The target was the phage tail assembly chaperone protein from Moraxella cuniculi DSM 21768.

Target sequence: MSKFTRDTLLKAIAKPAKPKQVTVGDQSFYIRKISVKEQSELAKLNDGKDADVFQGVANLALVGLSDEDGNQLLTTDDLDAVLQMPVEMLFGLADQINHFNGFNKTVETAEKN

Starting antibody, heavy then light variable domain, each numbered sequentially from its own first residue: VH: EVQLLESGGDLIQPGGSLRLSCAASGVTFSLFSMSWVRQAPGKGLEWVSIIRKSGSTYYADSVKGRFTISRDNSKNTLYLQMHSLRAEDTAVYYCARNDYFGSMDVWGKGTTVTVSS VL: DIVMTQSPSFLSASVGDRVTITCRASQGILKLLAWYQQKPGKAPKLLIQAASSLQSGVPSRFSGSGSGTEFTLTISSLQPEDFATYYCQQSYKYPFTFGQGTKVEIK

Structures and binding outcomes alike were computed, not measured in the laboratory.

The first design changed one residue in each chain of the starting antibody, which served as the initial working design. Heavy L31V shortened a CDR-H1 leucine that packed against the target's helical Q39, and light F96I replaced a CDR-L3 phenylalanine that lay against the target's V53. The pair gave a predicted loss, so the working design was unchanged. The model did not place the variant reliably, leaving its new contacts unknown. Both substitutions reduce side-chain size, and poorer filling of the interface is a plausible cause, though the two effects cannot be separated.

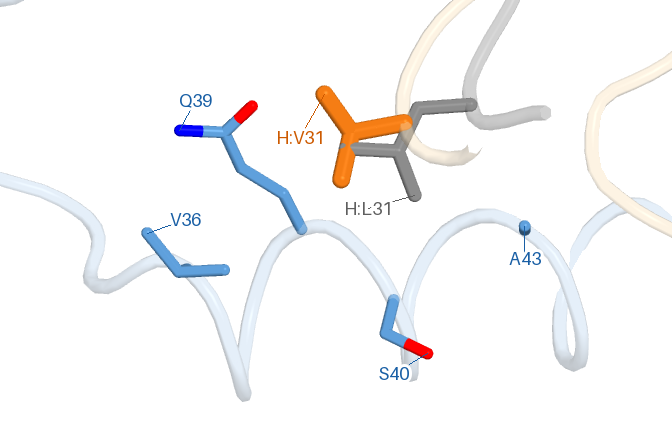
Heavy L31V near target residues V36, Q39, S40 and A43, with the old side chain in gray, the new one in orange and the target's residues in blue. Each close-up shows one of several predicted models, with close polar atoms joined by dashes; only those that persist from model to model count as bonds in the text.

The second design substituted two neighbors in CDR-H3, heavy Y100K and heavy F101S. In the working design, Y100 packed on the target's L42, L60 and F103, while F101 reached V57, F91, A94 and N98. A predicted loss followed, and neither substitution was kept. No dependable pose was available to show where K100 and S101 went. A likely reason is that a charged side chain and a small polar one suit these largely nonpolar surroundings less well than two aromatic rings.

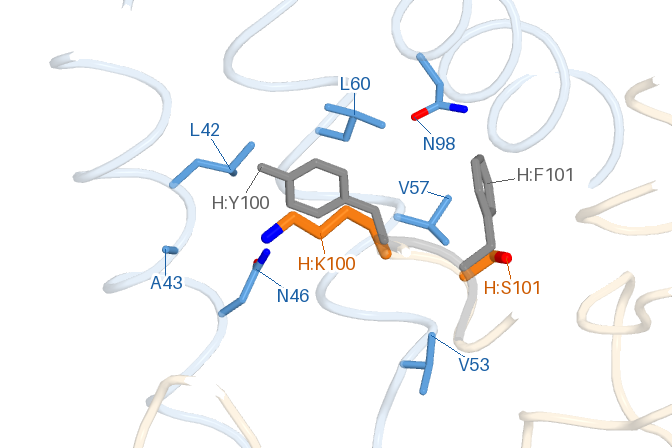
Heavy Y100K and F101S, laid onto the earlier design's pose, near target residues L42, A43, N46, V53, V57, L60 and N98.

Heavy R52S and heavy S103T came next. The CDR-H2 arginine made a side-chain hydrogen bond to the backbone of the target's N46; S103, in CDR-H3, had no steady contact with the target. The combination was a predicted loss and was set aside. The contacts of S52 and T103 could not be read with confidence. Serine is much shorter than arginine and may simply fail to reach the same surface, but the S103T change was not tested apart from it.

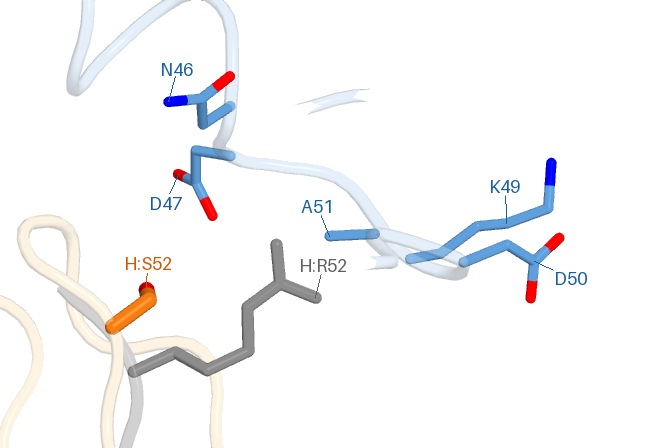
Heavy R52S near target residues N46, D47, K49, D50 and A51.

The fourth design combined heavy L31S, heavy Y100E and light Y94S. These positions touched three separate places on the target: Q39 for L31, the L42, L60 and F103 cluster for Y100, and the loop residue A51 for the CDR-L3 tyrosine Y94. Binding was again predicted to weaken, and the working design stood. The modelled placement was too uncertain to assign new contacts. All three substitutions removed nonpolar surface, and E100 also brought a negative charge toward a greasy cluster, which may explain the loss without showing which change mattered most.

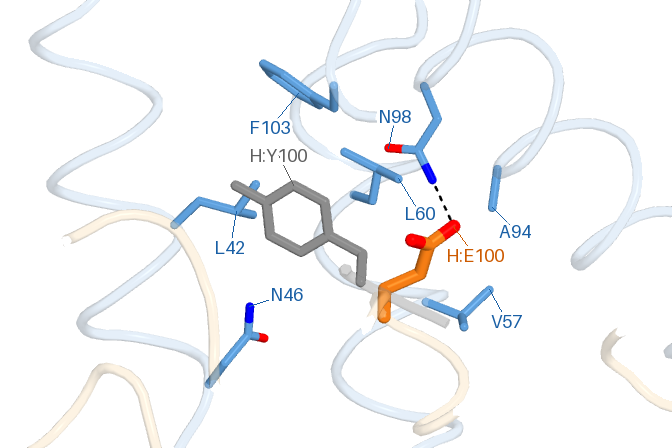
Heavy Y100E near target residues L42, N46, V57, L60, A94, N98 and F103.

Light S91L was tested alone. S91 sits in CDR-L3 and made only marginal contact with the target's V53. Enlarging it produced a predicted loss, so serine was retained. The new leucine had no reliably modelled contacts. Because the old residue contributed so little directly, lost contact is a poor explanation; the added bulk may have disturbed the neighboring loop.

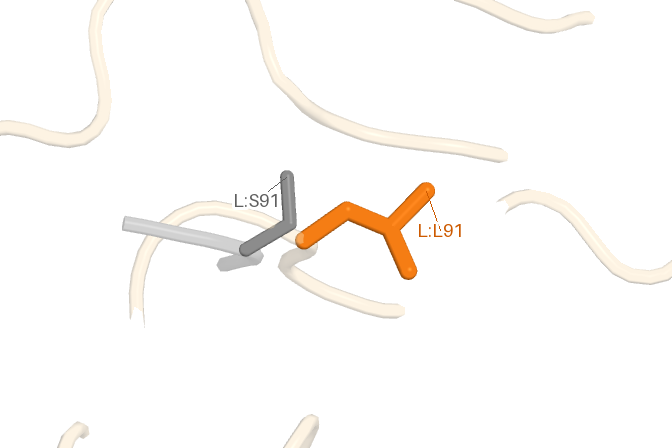
Light S91L, with no target residue close enough to be drawn.

Heavy K53Y and light S53T were then combined. Heavy K53, in CDR-H2, packed on the target's A43, while light S53, in CDR-L2, hydrogen-bonded to D95 and H99. The outcome was a predicted loss, and both original residues stayed. The model gave no trustworthy view of the replacements. The bulky tyrosine may fit poorly beside small A43, although the contribution of S53T remains unresolved.

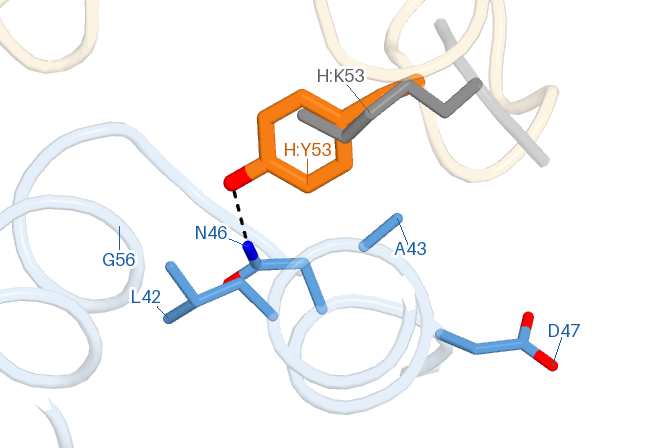
Heavy K53Y near target residues L42, A43, N46, D47 and G56.

The seventh design carried heavy Y100V and light Y92F. Y100 still packed on the target's L42, L60 and F103; Y92, in CDR-L3, made slight contact with A51. This design too showed a predicted loss and was not adopted. Its new contacts were uncertain. Valine is nonpolar but far smaller than tyrosine, so it may leave part of the L42, L60 and F103 surface uncovered. Y92F, which removes only a hydroxyl group, could also have contributed.

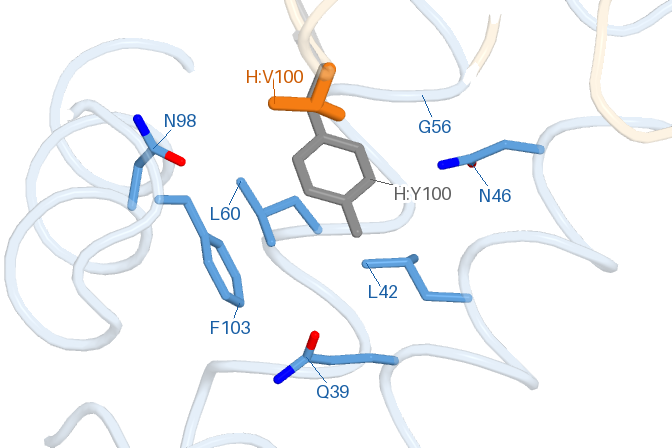
Heavy Y100V near target residues Q39, L42, N46, G56, L60, N98 and F103.

Two light-chain contacts were altered by L30F and F96Q. L30, in CDR-L1, packed on the target's F54, V87 and F91, and F96 packed on V53. The computed result was a loss, leaving the working design as it was. Neither new side chain could be placed confidently. Phenylalanine may be too large for the space leucine occupied, and polar glutamine is a weaker match for V53; the paired test does not distinguish these possibilities.

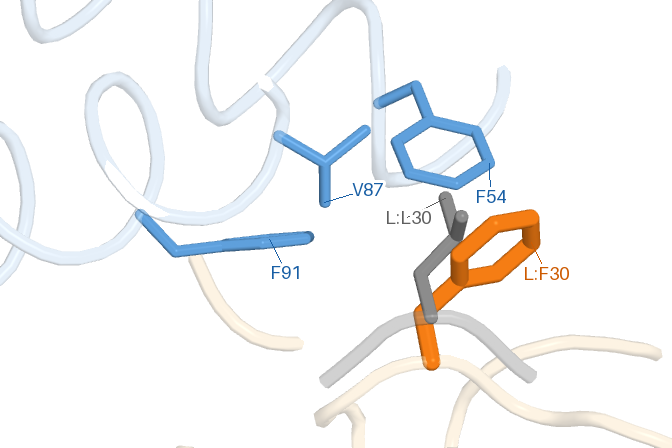
Light L30F near target residues F54, V87 and F91.

Light L30V and light K31Y changed adjacent CDR-L1 residues. L30 had the three nonpolar contacts just described, while K31 packed on the target's V87, E88 and F91 and formed a salt bridge with E88. Together they gave a predicted loss and were dropped. The variant's contacts were not resolved. Valine offers less surface than leucine, and tyrosine brings a bulky ring to position 31, so a poorer fit at either site is possible.

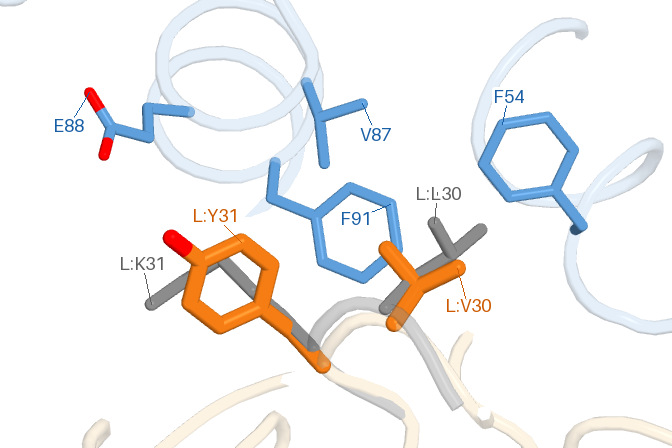
Light K31Y and L30V near target residues F54, V87, E88 and F91.

The tenth design made three light-chain substitutions: L32K, S53F and Y94R. L32 packed on the target's V53, F54 and F91, S53 hydrogen-bonded to D95 and H99, and Y94 packed on A51. The trio was a predicted loss and did not replace the working design. Its pose was too doubtful for contacts to be listed. Placing a charged lysine among V53, F54 and F91 is an unfavorable chemical match and a likely contributor, but the other two changes may have added to the loss.

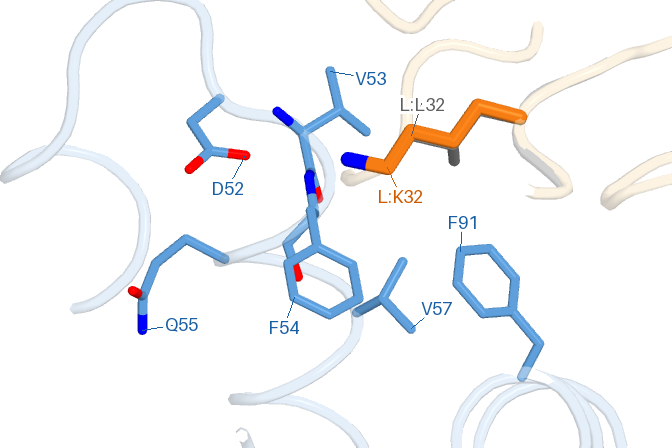
Light L32K, laid onto the earlier design's pose, near target residues D52, V53, F54, Q55, V57 and F91.

Heavy S54A was paired with light K31L. S54, in CDR-H2, packed on the target's loop residue D47 and hydrogen-bonded to it through its own backbone; K31 had its packing contacts with V87, E88 and F91 plus the E88 salt bridge. This design achieved a predicted gain and became the working design. A54 preserved both contacts with D47. L31 kept the packing but gave up the salt bridge, and light L30 no longer packed on F91. Leucine's nonpolar character may suit V87 and F91 better than lysine's charge, though credit cannot be divided between the two substitutions.

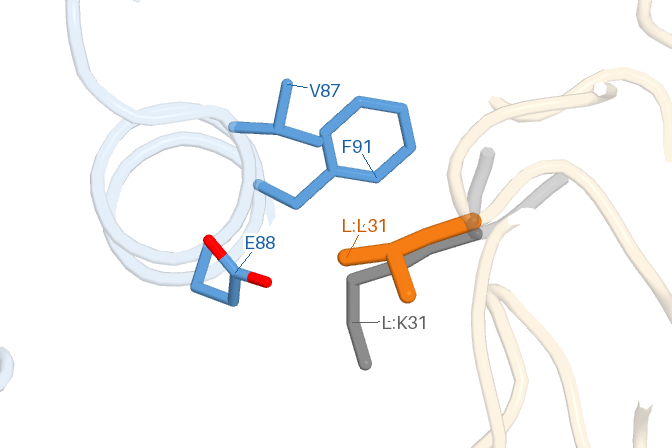
Light K31L near target residues V87, E88 and F91.

On that new background, heavy S56N was joined by light S53Y. S56, in CDR-H2, hydrogen-bonded to the target's D47 through both its backbone and its side chain, and S53 hydrogen-bonded to D95. Predicted binding was essentially unchanged, so the working design was kept. N56 now used its side chain to bond to the backbone of D47. Y53 packed on F91, G92 and D95 and hydrogen-bonded to the backbone of G92, while heavy K53 gained a backbone hydrogen bond to D47 and light A50 packed on F91. These extra contacts do not explain the flat result; the altered bonding at D47 may have offset them.

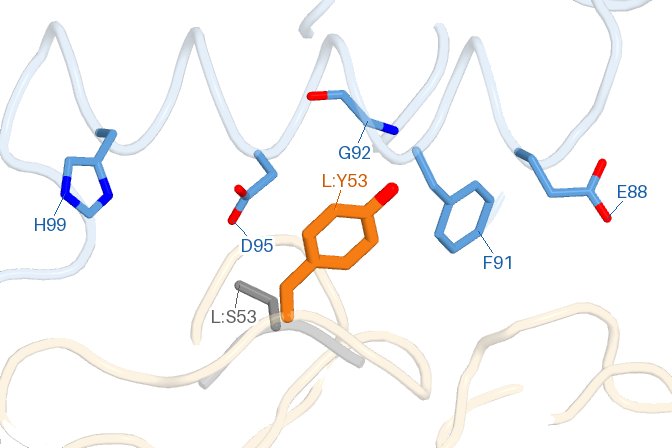
Light S53Y near target residues E88, F91, G92, D95 and H99.

The next design carried heavy R52S, A54S and Y100E. In the working design, R52 hydrogen-bonded to the backbone of the target's N46 and formed a salt bridge with D47; A54 packed on D47 and hydrogen-bonded to it through its backbone; Y100 covered L42, L60 and F103. The result was a large predicted loss, and all three substitutions were rejected. No replacement contacts could be assigned reliably. The likeliest contributors are the short serine at 52 and the negative charge at 100, since A54S merely restored the starting residue, but their shares are unknown.

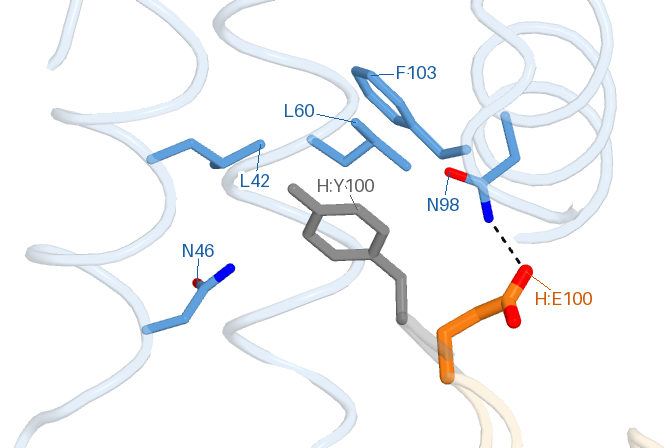
Heavy Y100E near target residues L42, N46, L60, N98 and F103.

Heavy Y58K was a single substitution. Y58, in CDR-H2, made only light contact with the target's D50 and A51. Its replacement brought a large predicted gain and was carried forward. The K58 side chain hydrogen-bonded to the backbone of K49. Heavy R52 shifted its bonding from the backbone of N46 to those of G48 and A51, while heavy L31 lost its packing on Q39. Lysine's positive charge probably suits this loop, which contains the acidic residues D47, D50 and D52.

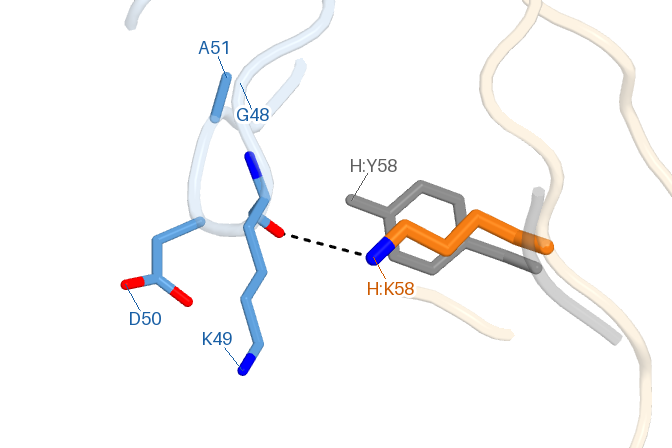
Heavy Y58K near target residues G48, K49, D50 and A51.

Three heavy-chain substitutions followed: F32Y, R52L and K53Q. F32, in CDR-H1, only grazed the target's F103. R52 packed on D47 and hydrogen-bonded to the backbones of D47, G48 and A51, while K53 packed on A43. The combination gave a predicted gain and became the working design. Y32 formed a side-chain hydrogen bond to the backbone of F103. L52 retained its packing on D47 without the arginine's hydrogen bonds, and Q53 still packed on A43. Heavy L31 regained Q39, S56 added a side-chain bond to the backbone of G48, and light Q49 lost its bond to D95. The new tyrosine hydroxyl offers a plausible reason for the gain, but the three changes were not separated.

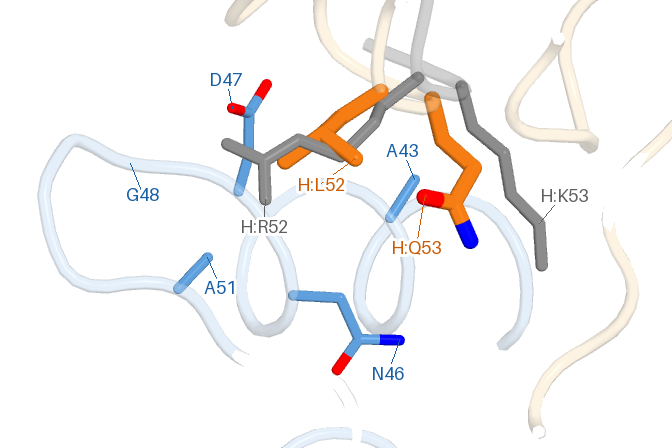
Heavy R52L and K53Q near target residues A43, N46, D47, G48 and A51.

This was the best design overall, with a large predicted gain over the start. It carried heavy F32Y, R52L, K53Q, S54A and Y58K, and light K31L.

Final antibody, heavy then light variable domain: VH: EVQLLESGGDLIQPGGSLRLSCAASGVTFSLYSMSWVRQAPGKGLEWVSIILQAGSTKYADSVKGRFTISRDNSKNTLYLQMHSLRAEDTAVYYCARNDYFGSMDVWGKGTTVTVSS VL: DIVMTQSPSFLSASVGDRVTITCRASQGILLLLAWYQQKPGKAPKLLIQAASSLQSGVPSRFSGSGSGTEFTLTISSLQPEDFATYYCQQSYKYPFTFGQGTKVEIK

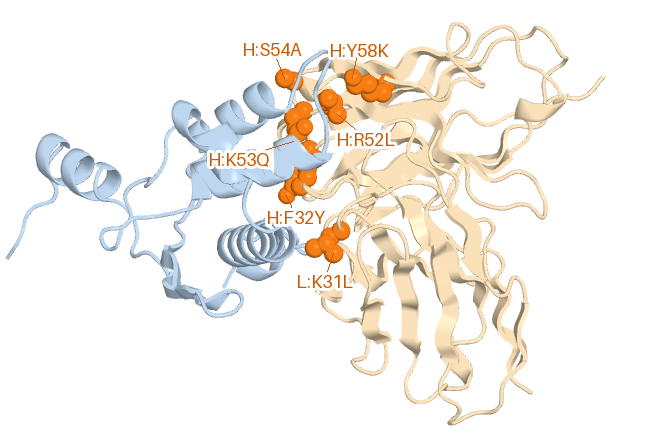
The whole final complex, with the target in pale blue, the binder in pale orange and the side chains that differ from the start shown as orange spheres.

The predictions favor a binder that covers the target's nonpolar helical surface and bonds to its neighboring loop. In the heavy chain, Y100 and F101 supply aromatic surface to L60, F103, V57, F91 and A94. Every design with lysine, glutamate or valine at 100 lost, always alongside other changes, so a large aromatic residue is the safer choice there.

In the light chain, L30, L32 and F96 cover V53, F54, V87 and F91. Both larger and smaller nonpolar replacements at L30 appeared in losing designs, as did lysine at 32 and isoleucine or glutamine at 96. These results favor keeping the original side chains, although none was tested alone. Leucine at light 31 also suits this surface, while its tyrosine counterpart appeared in a losing pair. Light S91 is best left small: leucine there lost on its own.

The loop from D47 to A51 favors CDR-H2 residues that combine close packing with hydrogen bonds. The clearest lesson is lysine at heavy 58, whose large predicted gain came from a single change. At heavy 52, leucine appeared in a winning combination and serine in two losing ones, suggesting that reach and packing matter more than a positive charge. Small A54 preserves the contacts with D47, and S56 adds bonds to D47 and G48. Y32, bonding to the backbone of F103, is promising but was not isolated.

What to avoid, above all, is charge or lost bulk against the nonpolar surface. Extra contacts alone are also an unreliable guide, as the unchanged result with light Y53 and heavy N56 showed.